The target is a nucleoside 2-deoxyribosyltransferase domain-containing protein from Bacteroidota, possibly just one domain of the full protein. Its binding site takes in a loop and strand from aspartate to methionine, a helix end running into a proline-containing loop, and a helix near the C-terminus. The binder is a nanobody, numbered sequentially along its chain rather than by an antibody scheme. All structures and shifts in binding here are computed, not measured.

The target sequence: MTAEKALSGLNIFNLRRKDWDNSWTQSIDNEQFCEQVNWELDAMEKADIILLFLSGESKSPISMMELGLFADSGKLMVCCEAGFWRKGNIDIVCKRKGIPQFQILSDLTSAVISDLNSRVIR

The starting nanobody: EVQLVESGGGVVQPGGSLRLSCVASRIDFRSNGMAWYRQTPGNQRDWLATIMSVGIPAYADSVKGRFTVSRDNAKNTVYLQMNSLRPEDTALYYCRDQRHDYWGQGTLVTVSS

Predicted complex (target, then binder):
Amino acid sequence: MTAEKALSGLNIFNLRRKDWDNSWTQSIDNEQFCEQVNWELDAMEKADIILLFLSGESKSPISMMELGLFADSGKLMVCCEAGFWRKGNIDIVCKRKGIPQFQILSDLTSAVISDLNSRVIR
Amino acid sequence: EVQLVESGGGVVQPGGSLRLSCVASRIDFRSNGMAWYRQTPGNQRDWLATIMSVGIPAYADSVKGRFTVSRDNAKNTVYLQMNSLRPEDTALYYCRDQRHDYWGQGTLVTVSS
């Protein structure tokens, strides 16, 4: 249950990136790569909520960088699986910054769905 | 300078309720996430709840179902409604904004017969 959509003015960006997932040369000199990266950063800046998932089976260095870029935004919700190689760092940063953490992804999505439902009553 | 003033603490019997308030000044309250923590002597502050800038609440497992966080942007205030209080909830309670490393003086909650 993760999707980007507008409901009562909310934009939700679901950041579920793996460590690597494209065949482009990953360089600022590659126009297609550059456009994709900027599109993703712009989407996160426009979003009201950023959902960030860190799989226990991945290293996810770009997602870790993006956590840092948006740590002060008030928009992050993080699910970091128990096996994630740097879970200790993620847990400490999220606790320090008051970033909501969830142990399983379904808990994160339930929190978002519960909030969206409460807005419909208004 | 950012100022966070917690209030509403007191002495309550087990099973009782309290509502804490935190008034924030000198921040753009509407754009900030706000969080509640508590601390017992000799321990680090424990995160309890966050209310995101857009109003989504999130809770630590230890308080889920018993505590409710909310915000009133017109009053620059965040609240923590604490129900079904237990002796282990005895602590100094703090609010914090997500963007800054500021702590108030806290408000003491004592749960005892």
């Amino acid at each position: 249950m993760t999707a980007e959509k507008a409901l009562s003015g909310l934009n939700i960006f679901n950041l579920r990136r793996k460590d690597w997932d494209n065949s482009w040369t990953q360089s600022i000199d590659n126009e297609q790569f550059c456009e994709q990266v900027n599109w993703e950063l712009d989407a996160m800046e426009k979003a009201d909520i950023i959902l960030l998932f860190l799989s226990g089976e991945s290293k996810s260095p770009i997602s870790m960088m993006e956590l840092g870029l948006f740590a002060d935004s008030g928009k992050l919700m993080v699910c970091c699986e128990a096996g994630f190689w740097r879970k200790g760092n993620i847990d400490i940063v999220c606790k320090r910054k008051g970033i909501p953490q969830f142990q399983i992804l379904s808990d994160l999505t339930s929190a978002v769905i519960s909030d969206l439902n409460s807005r419909v009553i208004r | 300078e950012v100022q966070l003033v917690e209030s509403g603490g007191g002495v309550v019997q087990p099973g009782g309720s309290l509502r804490l308030s935190c008034v924030a000044s000198r921040i753009d309250f509407r754009s900030n996430g706000m969080a509640w923590y508590r601390q017992t002597p000799g321990n680090q502050r424990d995160w309890l709840a966050t209310i995101m800038s857009v109003g989504i609440p999130a809770y630590a497992d230890s308080v889920k179902g018993r505590f409710t966080v909310s915000r009133d942007n017109a009053k620059n205030t965040v609240y923590l409604q604490m129900n079904s209080l237990r002796p282990e909830d005895t602590a100094l309670y703090y609010c914090r904004d997500q963007r800054h490393d500021y702590w108030g003086q806290g408000t003491l909650v004592t749960v005892s017969s």

At the outset, the binder's CDR2 lies against target Ile49, Gly74, Lys75, Met77, Pro100, Asp115 and Arg119. CDR3 reaches target Asp72 and the backbone from Arg96 to Gly98, while framework Tyr37 and Asp46 engage target Lys95. Each candidate makes one change to the working design, the best binder so far.

The first candidate is p.Gln98Leu in CDR3, where the glutamine hydrogen-bonds to the backbone of target Lys97 and Gly98. Basically, this pushes predicted binding downward. No reliable bound structure emerges, so any explanation is tentative, but leucine's forked, oily tip may sit badly against polar backbone.

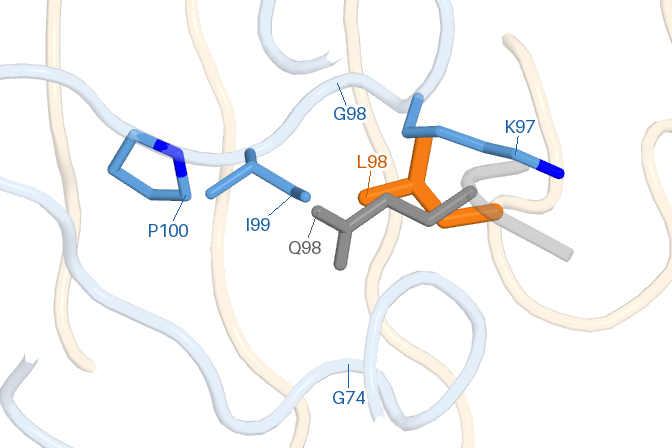
The change p.Gln98Leu near target Lys97 and Gly98, with the old side chain gray, the new one orange and target residues blue. Each close-up shows one of several predicted models, with close polar atoms joined by dashes; the text goes by what most predictions agree on, which may be fewer bonds.

In CDR1, p.Gly33Ile replaces a glycine that only grazes target Gly74. The computed verdict is strongly destabilizing for binding, and the nanobody finds no convincing placement. Glycine has no side chain and allows unusual backbone angles, so isoleucine could either crowd the interface or distort the loop.

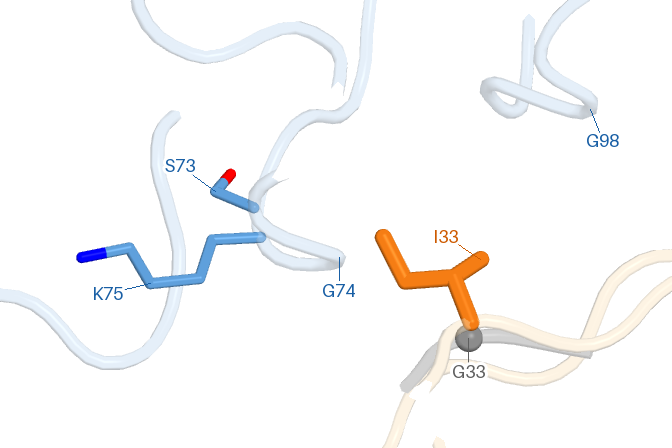
The change p.Gly33Ile, laid onto the earlier pose near target Ser73, Gly74 and Lys75.

Back in CDR3, p.Arg99Tyr swaps out an arginine that rests against target Asp72. Predicted affinity turns out much lower, with no dependable model of the complex. A broad, stiff ring may not fit where a flexible chain does.

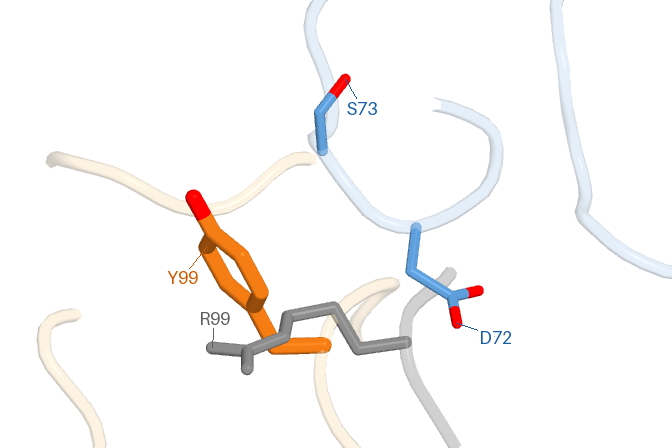
The change p.Arg99Tyr beside target Asp72 and Ser73.

Next is p.Met52Asn in CDR2, whose methionine nestles against target Lys75, Met77 and Pro100. If you make this change, modelled binding goes down sharply and the docking becomes uncertain. Target Met77 and Pro100 offer a nonpolar surface, which a short, polar amide probably covers poorly.

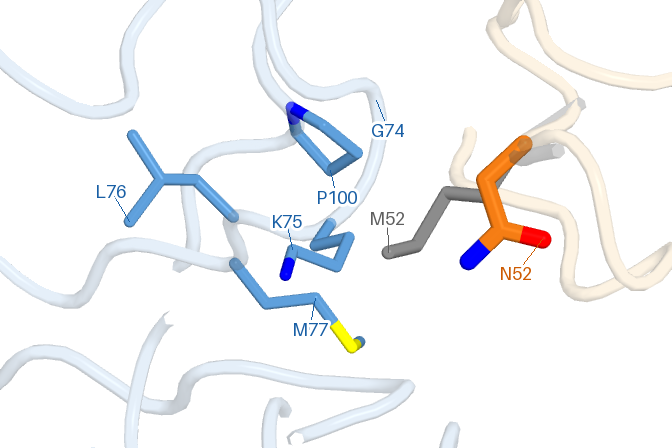
The change p.Met52Asn, overlaid on the earlier pose by target Lys75, Met77 and Pro100.

With p.Arg99Trp, the arginine lying on target Asp72 gives way to the largest aromatic residue. Binding is likely to be far poorer, and again the complex cannot be modelled with confidence. Together with the tyrosine result, this suggests that the position has little room for rings.

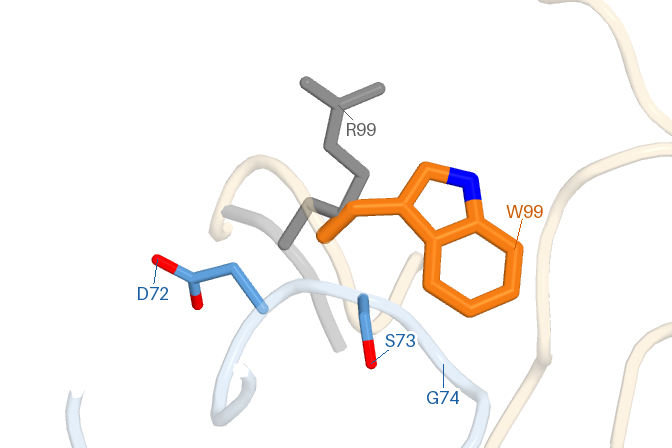
The change p.Arg99Trp near target Asp72, Ser73 and Gly74.

The candidate p.Met52Lys revisits the methionine that covers target Lys75, Met77 and Pro100. It pushes predicted binding steeply downward, leaving no trustworthy pose. Lysine roughly matches methionine in length and flexibility, so the likely trouble is its charge, placed on a greasy patch and near target Lys75.

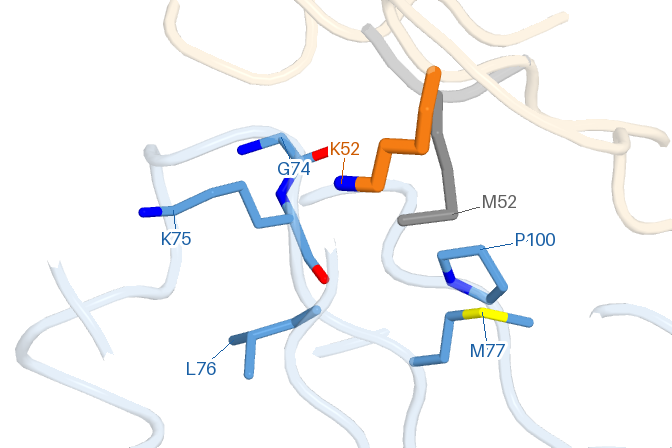
The change p.Met52Lys, superimposed on the earlier pose near target Lys75, Met77 and Pro100.

In CDR2, p.Thr50Tyr alters a threonine with two jobs: hydrogen-bonding to the backbone of target Gly98 and leaning on target Pro100. The predicted effect is heavily destabilizing, with no clear binding arrangement. Tyrosine keeps a hydroxyl, but carries it much farther out on a ring that probably cannot fit.

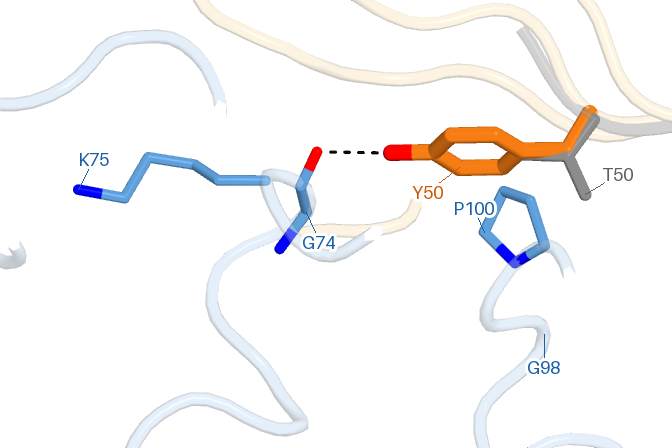
The change p.Thr50Tyr near target Gly98 and Pro100.

Then p.Arg99Ile puts a branched aliphatic residue in place of the arginine against target Asp72. Computed affinity turns out essentially unchanged, and the working design keeps its arginine. Isoleucine only brushes target Asp72 and Ser73, while a hydrogen bond to the target Lys97 backbone passes from binder Gln98 to binder Arg96. Positive charge at position 99 thus seems dispensable, which points to shape as the aromatics' problem.

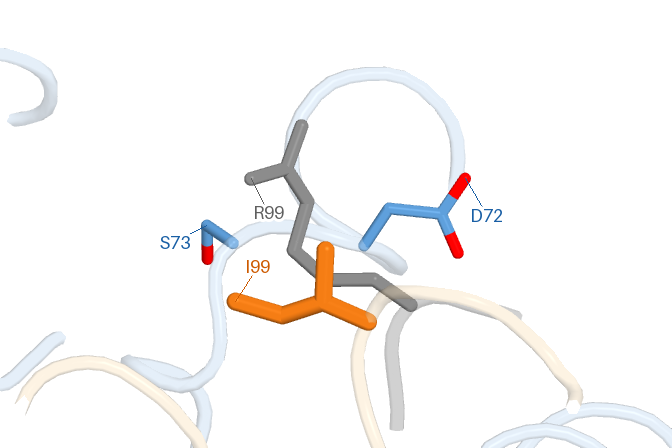
The change p.Arg99Ile beside target Asp72 and Ser73.

The change p.Gln98Thr shortens the side chain that bonds to the backbone of target Lys97 and Gly98. If you make it, predicted binding stays about where it was, so the glutamine remains. Threonine loses those bonds and makes only glancing contact with target Asp72, Gly74 and Lys97. Lost hydrogen bonds alone therefore can't explain the leucine result; a small polar residue may simply be easier to accommodate.

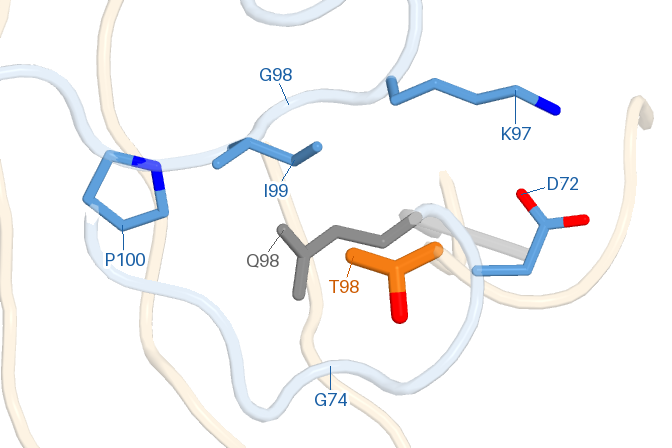
The change p.Gln98Thr among target Asp72, Gly74, Lys97 and Gly98.

Another candidate, p.Thr50Phe, replaces the threonine that bonds to target Gly98 and touches Pro100. Binding is expected to be much poorer, and no credible complex forms in the model. Both aromatics fare badly here, with or without a hydroxyl, suggesting a tight space that suits a small hydrogen-bonding residue.

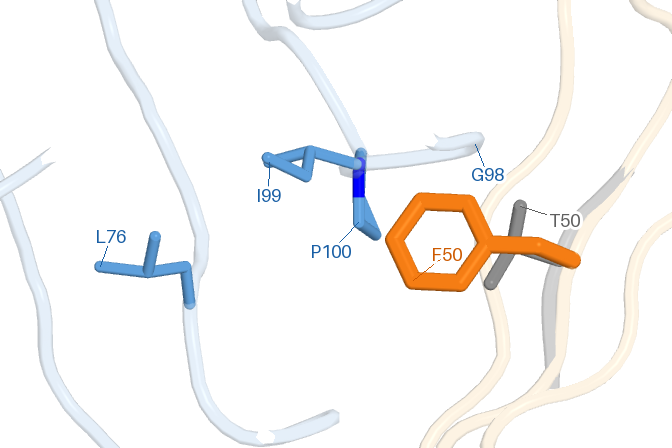
The change p.Thr50Phe, laid onto the earlier pose by target Gly98, Ile99 and Pro100.

Further along CDR2, p.Ser53Asp changes a serine that hydrogen-bonds to the backbone of target Gly74. Basically, this moves predicted binding nowhere, and it is not adopted. Aspartate gives up the bond and just skims target Ser73 and Gly74, so the serine's hydroxyl appears to contribute little.

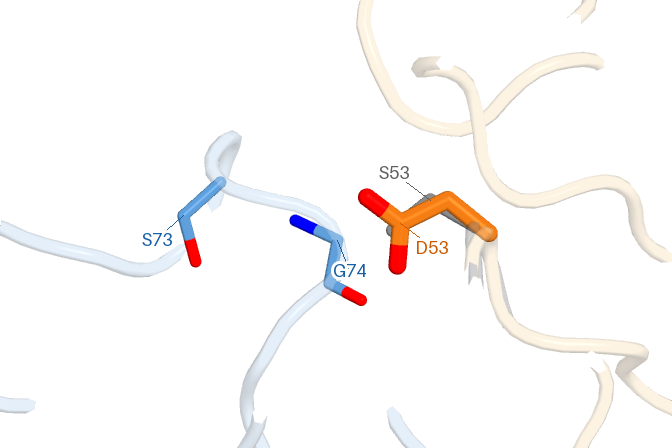
The change p.Ser53Asp next to target Ser73 and Gly74.

Next door, p.Val54Ala trims a valine that presses on target Ile49 and bonds through its own backbone to target Arg119. The computed verdict is stabilizing for binding, and this becomes the working design. Alanine keeps the Arg119 bond but loses the Ile49 packing, while binder Ser53 gains a backbone-to-backbone hydrogen bond with target Gly74. The smaller side chain may let the loop settle closer.

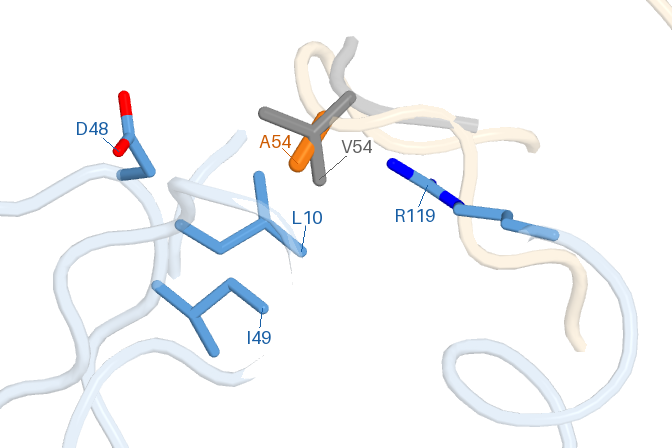
The change p.Val54Ala near target Ile49 and Arg119.

On that background comes p.Met52Leu, at the methionine lying across target Lys75, Met77 and Pro100. Predicted affinity turns out much higher, and the change is carried forward. Leucine holds on to target Met77 and Pro100 and trades Lys75 for Gly74. It stays nonpolar but is less floppy than methionine, so it plausibly fills the patch at a lower cost in flexibility. The gain comes even though binder Arg96 now sits near the like-charged target Arg96.

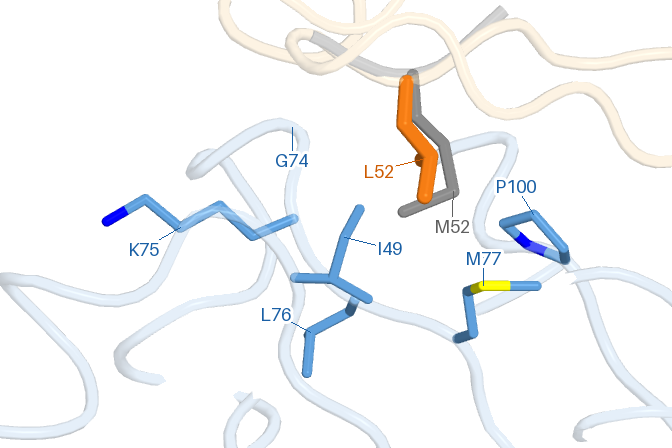
The change p.Met52Leu among target Gly74, Lys75, Met77 and Pro100.

In CDR3, p.Asp101Tyr removes an aspartate that forms a salt bridge with target Arg96. Make this change and modelled binding stays roughly put, so the aspartate is retained. Tyrosine lies against the same arginine, perhaps making up for the lost charge pair. Binder Arg96, meanwhile, swaps one positive neighbor for another, target Arg96 for Lys97.

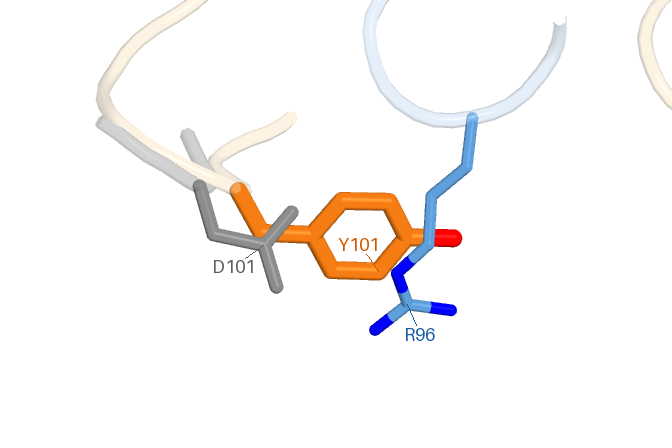
The change p.Asp101Tyr beside target Arg96.

The candidate p.Leu52Pro replaces the leucine in contact with target Gly74, Met77 and Pro100. Binding is likely to be far poorer, with no well-defined pose. Being nonpolar is apparently not enough: proline has less reach and constrains the backbone, which could reshape CDR2.

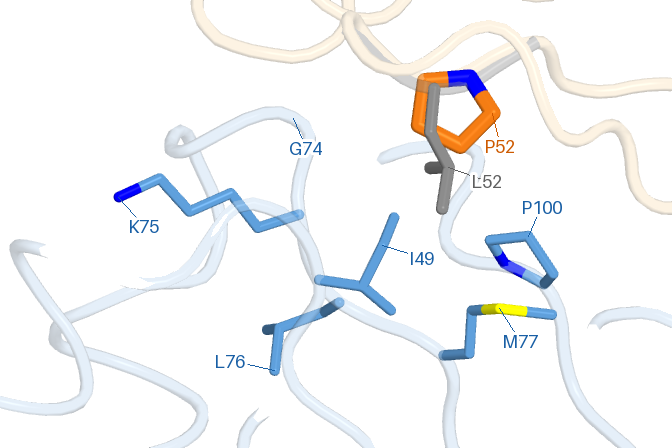
The change p.Leu52Pro, overlaid on the earlier pose near target Gly74, Met77 and Pro100.

With p.Ser53Ala, the change falls on a serine that now bonds to target Gly74 through both its backbone and its side chain. This pushes predicted binding neither up nor down to speak of, and the serine stays. Alanine preserves only the backbone bond, another sign that the hydroxyl is optional.

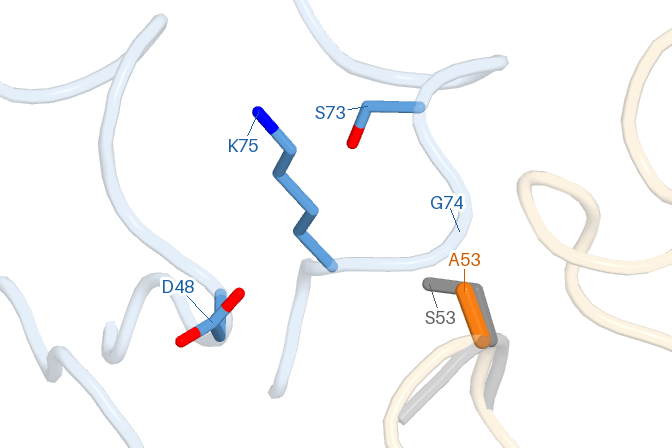
The change p.Ser53Ala near target Ser73, Gly74 and Lys75.

The same serine, doubly bonded to target Gly74, is the subject of p.Ser53Val. The prediction comes back as stabilizing for binding, and valine joins the working design. It keeps the backbone bond and also packs against target Gly74, and the two Arg96 residues, binder and target, are no longer close. Since alanine and aspartate make little difference, valine's added nonpolar contact is a plausible source of the gain.

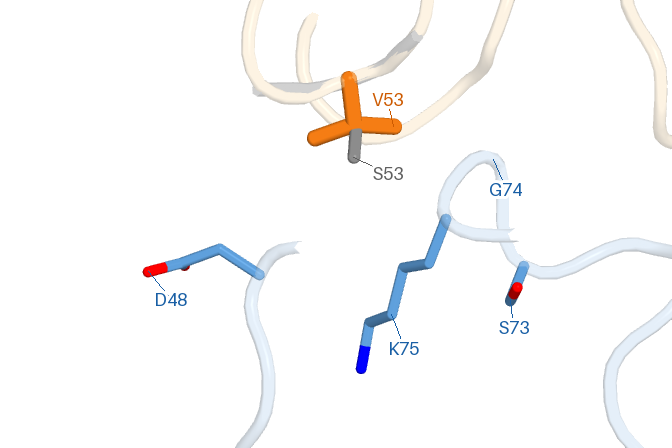
The change p.Ser53Val near target Ser73, Gly74 and Lys75.

Also in CDR2, p.Pro57Arg replaces a proline resting on target Asp115. Computed affinity turns out about the same, so the proline is kept. Arginine maintains that contact and adds a salt bridge to Asp115 and a hydrogen bond to target Ser118. However, binder Leu52 loses touch with target Pro100, and binder Ile56 shifts from target Asp115 toward Leu10 and Leu116. The rearrangement may cancel whatever the new polar bonds provide.

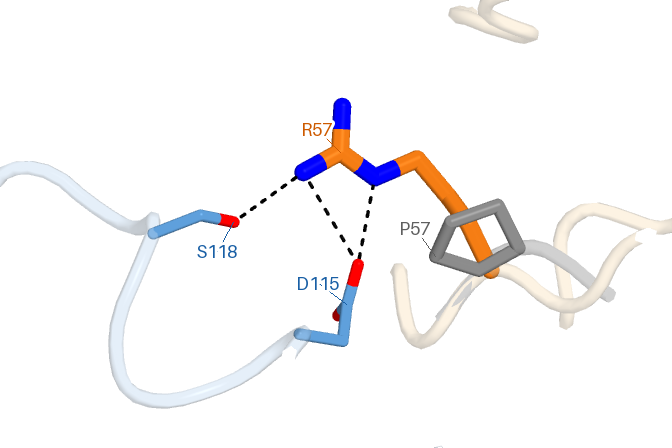
The change p.Pro57Arg beside target Asp115 and Ser118.

Its neighbor is altered in p.Ile56Glu, where the isoleucine sits against target Ile49, Met77 and Asp115. If you make this change, predicted binding falls a long way and the nanobody's placement becomes unreliable. Glutamate would bring a negative charge to two nonpolar residues and an aspartate, probably a poor match for all three.

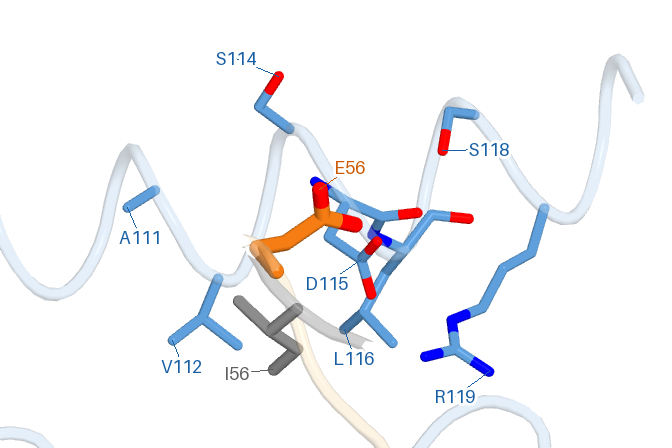
The change p.Ile56Glu, superimposed on the earlier pose near target Asp115, Leu116 and Arg119.

The best design overall carries p.Met52Leu, p.Ser53Val and p.Val54Ala, all side by side in CDR2. It is predicted to bind far better than the starting nanobody, and its interface is modelled with confidence.

Its sequence: EVQLVESGGGVVQPGGSLRLSCVASRIDFRSNGMAWYRQTPGNQRDWLATILVAGIPAYADSVKGRFTVSRDNAKNTVYLQMNSLRPEDTALYYCRDQRHDYWGQGTLVTVSS

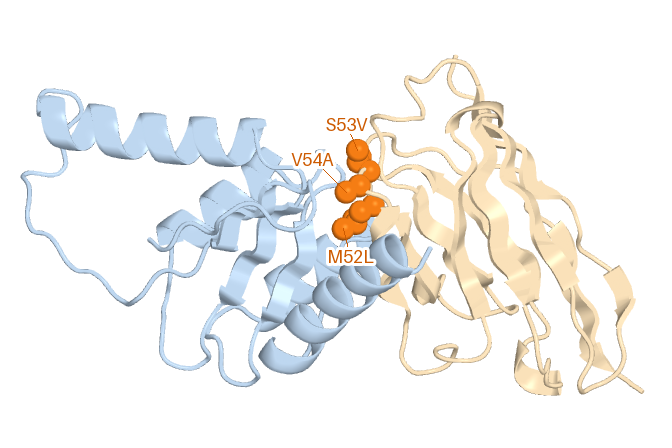
The final complex, with the target pale blue, the binder pale orange and the side chains that differ from the start as orange spheres.

The predictions favor a binder that covers target Ile49, Met77 and Pro100 with modest aliphatic side chains while hydrogen-bonding to the backbone around target Gly74 and Gly98. CDR2 carries much of this. Position 52 does best with leucine and position 53 with valine. Position 54 prefers alanine to valine, keeping its backbone bond to target Arg119 and, in the final model, touching Ile49. Thr50 and Ile56 look worth preserving, as does Gly33 in CDR1. Framework Tyr37, Arg45 and Trp47 also contact the target in the final model, though none was varied.

CDR3 allows some latitude in the predictions: glutamine or threonine at 98, arginine or isoleucine at 99, and aspartate or tyrosine at 101. An extra salt bridge from position 57 brings no clear predicted gain. The choices to avoid are aromatic rings at 50 and 99, asparagine, lysine or proline at 52, glutamate at 56, isoleucine at 33 and, less severely, leucine at 98.